User: The target is a cyclic nucleotide-binding domain-containing protein from an Acidobacteriota bacterium.

Target sequence: MLTVLEKVEILQKVPLFRDVPTESLARIAAIAQEVALEPRKVLYKENAAADTMFVVLEGEISLVANGQERQKLGPHRVAGALALLASTPQPESAVALLPTVALEIDQQEFHDVMADDFNVTRGILRAVIRQMSAESQG

Starting nanobody: EVQLVESGGGLVQPGGSLRLSCVGSGRTDRIYVRGWYRQAPGQEPEFLARIYRTGTTNYADSVKGRFTISRDLAKSTVYLQMDYLKPEDTAVYYCNAWDRKTKEEAWGQGTQVTVSS

Predicted starting complex, target first:
Amino acid sequence: MLTVLEKVEILQKVPLFRDVPTESLARIAAIAQEVALEPRKVLYKENAAADTMFVVLEGEISLVANGQERQKLGPHRVAGALALLASTPQPESAVALLPTVALEIDQQEFHDVMADDFNVTRGILRAVIRQMSAESQG
Amino acid sequence: EVQLVESGGGLVQPGGSLRLSCVGSGRTDRIYVRGWYRQAPGQEPEFLARIYRTGTTNYADSVKGRFTISRDLAKSTVYLQMDYLKPEDTAVYYCNAWDRKTKEEAWGQGTQVTVSS
Repeated sequence: MLTVLEKVEILQKVPLFRDVPTESLARIAAIAQEVALEPRKVLYKENAAADTMFVVLEGEISLVANGQERQKLGPHRVAGALALLASTPQPESAVALLPTVALEIDQQEFHDVMADDFNVTRGILRAVIRQMSAESQG
Repeated sequence: EVQLVESGGGLVQPGGSLRLSCVGSGRTDRIYVRGWYRQAPGQEPEFLARIYRTGTTNYADSVKGRFTISRDLAKSTVYLQMDYLKPEDTAVYYCNAWDRKTKEEAWGQGTQVTVSS
């Protein structure tokens, strides 16, 4: 079972949390629950409500839409983050193809952390803007 | 490539205990998770326990509280301590490992456990 400090070290490697200060990451770590996912476990389905997101520690999550794998997410990648932040339906199903350990983060608890600590919100916003800027370069 | 060899199986009376070992050799540096499965005659294989490189463990409900997975990283060895054994635990026990790079599993040849009075 990971300590809060170990969770903070993991979250520091996640691009979404790149600009979140360490002391604020501890607040995210406090709501993150370590989960072990068996092969072929469905984490959430395409078009479902965005109730959770998953940070991969070891293993892999496959994002699938319309029966086709769209992306594979390895360690330090996040499944379900954008839909969770925007409160929109999930655009893809998330499935653990291999034995996988992840940090599971509940939408309401994450929104509460964002509301209580603007440094979290600011860091997330910077990461999303950076991603949007990279995509518009195409 | 990783090779896995199980040992410690045998005949035990109901209520008894056994400790299985699974020694890894070869490319063990790429292994991020080790586990145990069993298959009884005429049954589908059943997941029992898994231990990740991080130390996280996961158990099937059928063995939780009776079986304990542990490891010795220096010896590349994973153990399954089986307590309060029952006749329905009779099966061939296999260890496995997952390679982080290839995303494929490797399996041992299995060790027989028989619980009978």

Advisor: All structures and outcomes here come from computed predictions, not from binding measurements.

User: Numbering sequentially along each chain, what does the binder swap T56→I in CDR2 do?

Advisor: T56 hydrogen-bonds to target E34 and touches V101. The swap is predicted to be helpful. I56 lies against target M1, E34, V35 and A36, while binder T54 gains a backbone hydrogen bond with M1. Broader nonpolar contact probably outweighs the lost hydroxyl. This variant becomes the current lead.

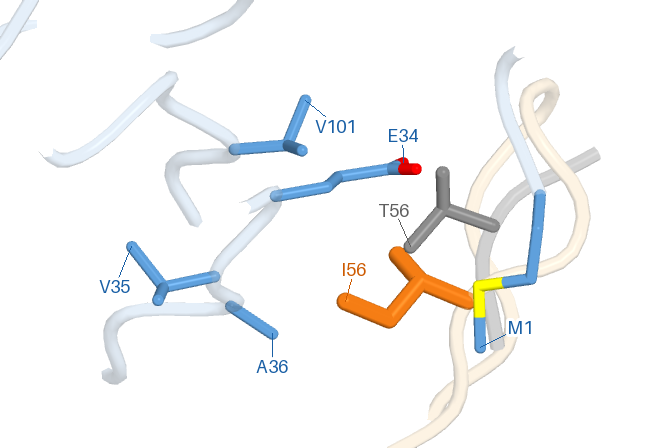
T56→I beside target M1, E34, V35 and A36, with the old side chain gray, the new one orange and the target blue. Only one of the repeated predictions is pictured each time, with dashes for its possible hydrogen bonds; some don't hold up in repeat predictions, and the text doesn't count them.

User: What about Y52→W, N58→F and R100→A together?

Advisor: Y52 touches target A36, P99, T100 and V101 and hydrogen-bonds to the T100 backbone. N58 hydrogen-bonds to target E38, and R100 in CDR3 forms a salt bridge with E58. The set is predicted to be very harmful. The binder shifts: W52 bonds to the P99 backbone instead, F58 moves to E34 through A36, and A100 makes no lasting contact. No single swap can be blamed.

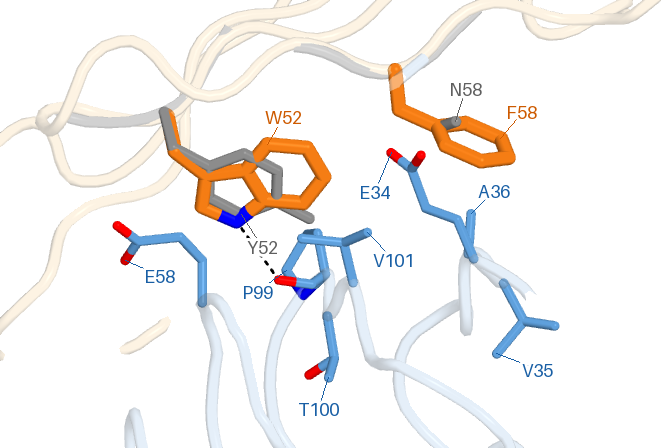
Y52→W and N58→F near target A36, P99 and V101, with the old binder overlaid on the new pose.

User: And N58→I alone?

Advisor: N58 rests against target E38 and hydrogen-bonds to it. Here the prediction is strongly harmful. I58 meets A36 and V101, the binder shifts, and its framework residue F47 leaves E38. In this lead, the amide's bond may help fix the orientation.

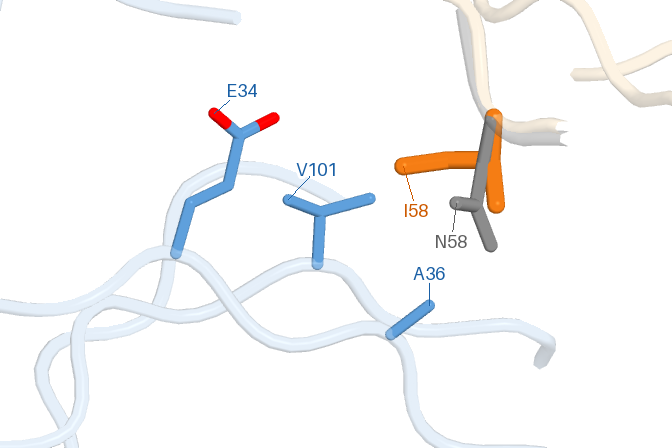
N58→I near target A36 and V101, with the old binder overlaid on the new pose.

User: How does Y52→F fare?

Advisor: It removes the hydroxyl from the ring that bonds to the target's T100 backbone. That is predicted to be harmful. F52 still covers P99 through V101, but trades A36 for E58 as the pose moves. With these neighbours, the hydrogen bond seems to steady the ring.

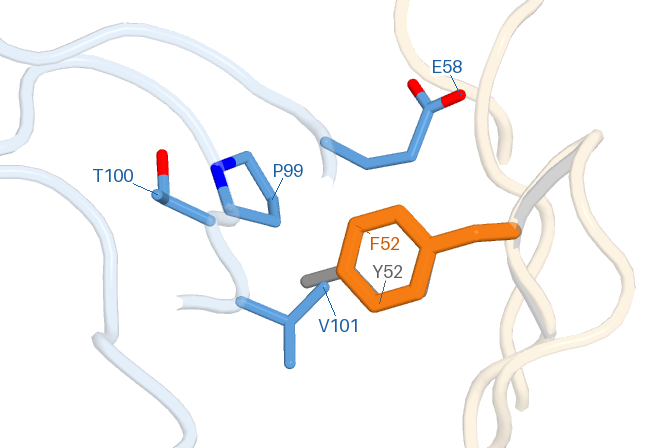
Y52→F by target E58 and P99 through V101, with the old binder overlaid on the new pose.

User: What happens with Y32→F, Y52→Q and I56→L?

Advisor: Y32 in CDR1 touches target E58 and G59 and hydrogen-bonds to the P99 backbone. Y52 covers P99 through V101, and I56 meets M1 and E34 through A36. This variant is predicted to be highly harmful. No reliable binding arrangement emerges, so the cause stays unclear.

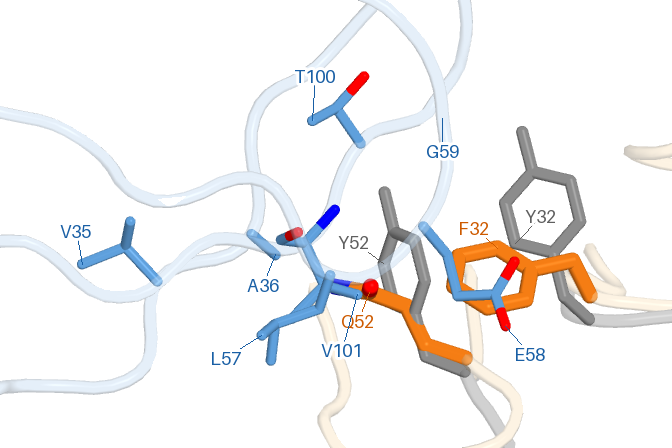
Y52→Q and Y32→F overlaid on the earlier pose, near target E58, G59 and T100.

User: And R50→S in CDR2?

Advisor: R50 forms a salt bridge with target E38 and touches P99. Shortening it is predicted to be harmful. S50 holds no steady contact, so the likely cost is a charge pair lost with nothing here to compensate.

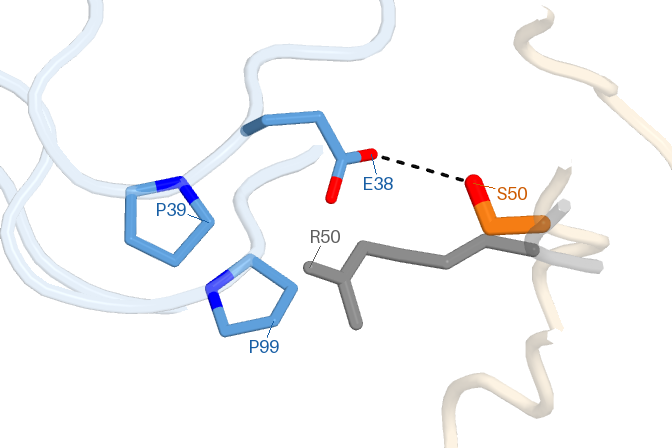
R50→S near target E38, P39 and P99.

User: What of V33→L, Y52→L and R100→T?

Advisor: V33 in CDR1 and Y52 both touch target P99, and R100 pairs with E58. Together the swaps are predicted to be very harmful. The binder finds no dependable placement, leaving their separate effects unknown.

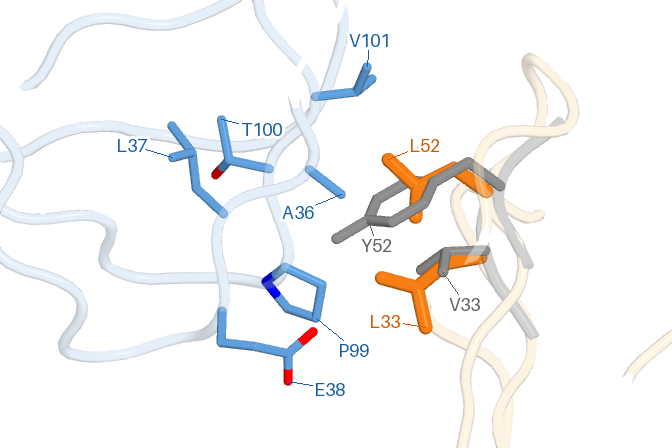
Y52→L and V33→L overlaid on the earlier pose, near target P99, T100 and V101.

User: How about K103→F in CDR3?

Advisor: K103 forms a salt bridge with target E60 and touches L98. A strongly harmful effect is predicted. F103 reaches E60, K72, L97 and L98, but the binder shifts and its Y52 loses the bond to T100. A rigid, neutral ring probably suits this acidic spot less than a flexible lysine.

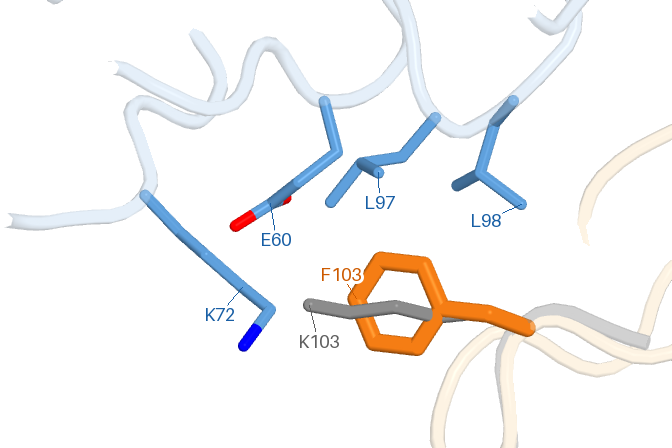
K103→F among target E60, K72, L97 and L98, with the old binder overlaid on the new pose.

User: And Y52→W and N58→F with W98→V?

Advisor: Y52 bonds to target T100, N58 to E38, and W98 in CDR3 lies across L98 and P99. The combination is predicted to be very harmful. W52 bonds to the P99 backbone, F58 touches only A36, and V98 just grazes P99. The larger CDR2 rings may fit poorly, though neither is tested alone.

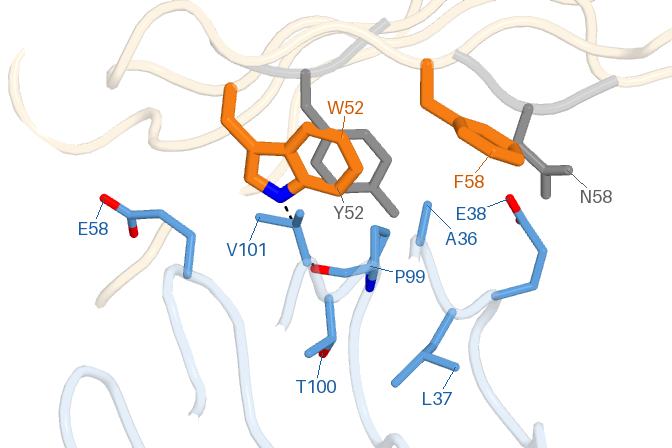
Y52→W and N58→F near target A36, E38 and P99 through V101.

User: What does I56→M do?

Advisor: I56 sits against target M1, E34, V35 and A36. Methionine is predicted to be harmful. It keeps the E34 to A36 stretch but loses M1, suggesting that the stiffer, branched isoleucine fits better.

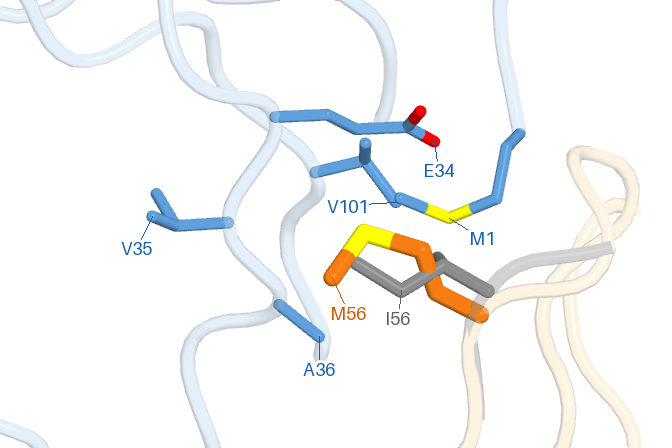
I56→M beside target M1, E34, V35 and A36.

User: And Y52→S?

Advisor: Y52 spans target A36 and P99 through V101. The swap is predicted to be harmful. The binder docks differently, with S52 hydrogen-bonding to target E104. Serine is presumably too small to cover the original patch.

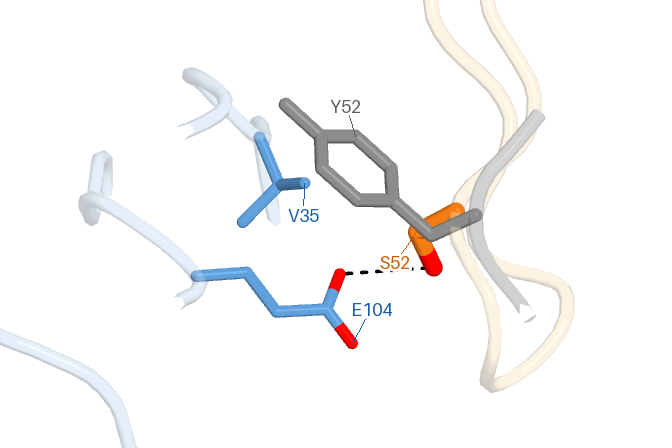
Y52→S near target V35 and E104, with the old binder overlaid on the new pose.

User: What about R50→K, T54→S and I56→L, all in CDR2?

Advisor: R50 pairs with target E38, T54 hydrogen-bonds to M1 and E34, and I56 adjoins both of those. Though chemically conservative, the set is predicted to be severely harmful. It yields no trustworthy pose, so contacts cannot explain the result.

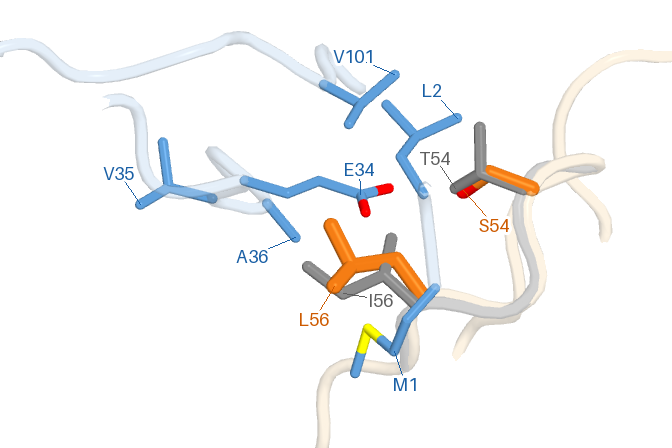
I56→L and T54→S overlaid on the earlier pose, near target M1, L2 and E34.

User: How does Y32→V do?

Advisor: Y32 leans on target E58 and G59 and bonds to the P99 backbone. Valine is predicted to be very harmful. It only brushes E58 and L98, and the binder shifts. It likely lacks the reach to replace either the ring or the hydroxyl.

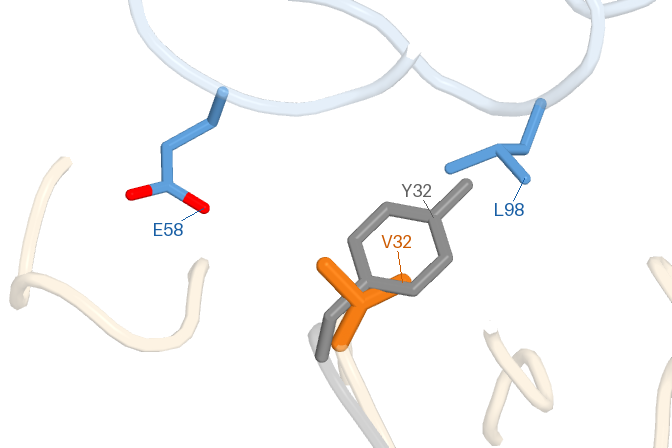
Y32→V near target E58 and L98, with the old binder overlaid on the new pose.

User: And R50→S, Y52→F and W98→V together?

Advisor: R50 pairs with target E38, Y52 bonds to T100, and W98 covers L98 and P99. This trio is predicted to be helpful, although the first two swaps are each harmful alone. S50 lightly touches P99, F52 covers P99 through V101, and V98 meets L98. Binder F47 gains target P39, I56 gains V101, and N58 now touches only A36. Trimming several large side chains may let the surfaces settle together differently, but no one swap earns the credit. All three carry forward into the current lead.

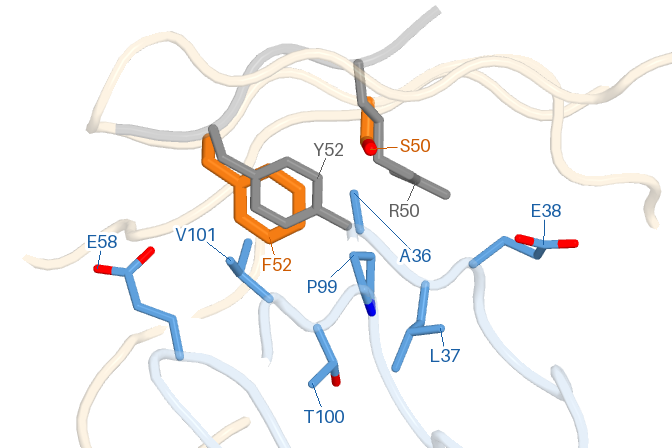
Y52→F and R50→S near target E38, P99, T100 and V101.

User: From there, what about F52→W, N58→F and K103→R?

Advisor: F52 covers target P99 through V101, N58 touches A36, and K103 lies along G59, E60 and L98. The variant is predicted to be highly harmful, and no credible pose results. Each swap adds bulk, so crowding is possible but unproven.

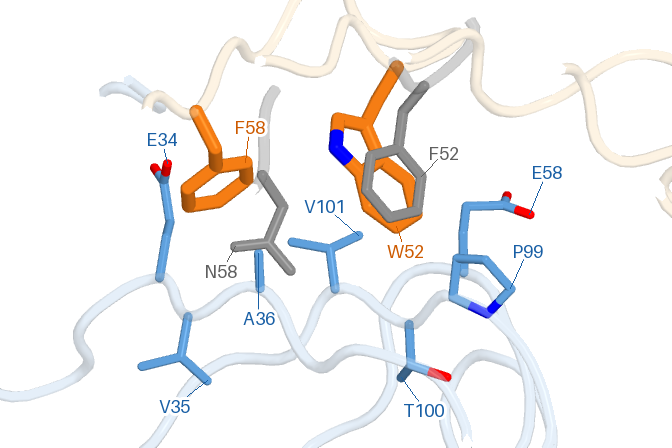
F52→W and N58→F near target A36, P99 and V101.

User: And Y32→N?

Advisor: Y32 still touches target E58 and G59 and bonds to the P99 backbone. Replacing it is predicted to be very harmful, leaving the binder without a reliable placement. Asparagine can hydrogen-bond but, like valine, is probably too short.

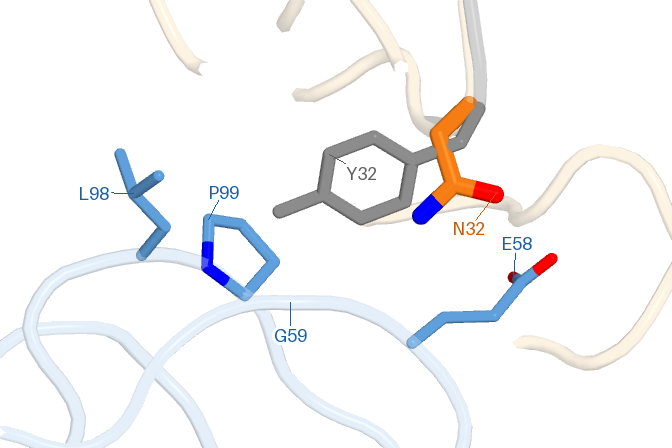
Y32→N overlaid on the earlier pose, near target E58, G59 and P99.

User: What does N58→I do in the current lead?

Advisor: N58 touches only target A36. This time the swap is predicted to be helpful. I58 extends along A36, L37 and E38, and binder S50 settles against P99. Asparagine no longer has a bond to E38 to lose, which may be why added nonpolar contact now pays off. The swap is kept.

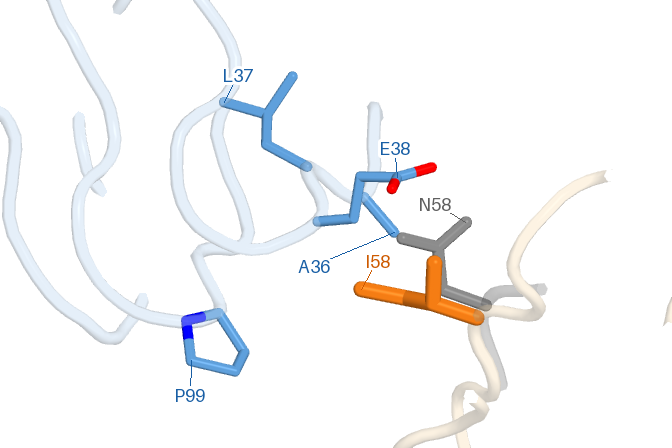
N58→I beside target A36, L37, E38 and P99.

User: Which design is best overall?

Advisor: This latest variant, carrying R50→S, Y52→F, T56→I, N58→I and W98→V. It is predicted to be far better than the start, with a confidently modelled interface.

Final nanobody: EVQLVESGGGLVQPGGSLRLSCVGSGRTDRIYVRGWYRQAPGQEPEFLASIFRTGITIYADSVKGRFTISRDLAKSTVYLQMDYLKPEDTAVYYCNAVDRKTKEEAWGQGTQVTVSS

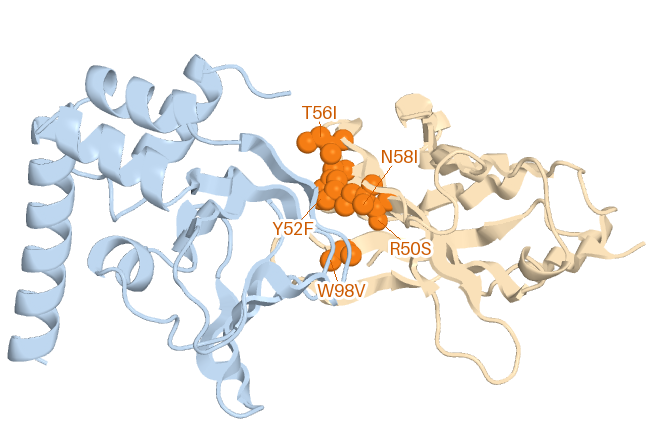
The final complex, with the target pale blue, the binder pale orange and side chains that differ from the start as orange spheres.

User: What does this target want from a binder?

Advisor: The predictions favor close, largely nonpolar coverage of target L98 through V101 and A36 through P39. Binder F52 covers P99 through V101, with V33, S50, I56 and V98 around that stretch, while F47 and I58 take the A36 to P39 side. Isoleucine is the favored choice at binder 56. Binder 32 favors tyrosine, which reaches E58 and G59 and bonds to the P99 backbone. Long, positive side chains remain by the acidic edge, R100 at target E58 and K103 at E60, though only lysine is tested by a lone swap.

The predictions disfavor short residues at binder 32, serine at 52, methionine at 56 and phenylalanine at 103. W52 with F58 fares poorly in every combination tried. Context matters too: S50 and F52 are favored as a set with V98, and I58 only once that set is in place.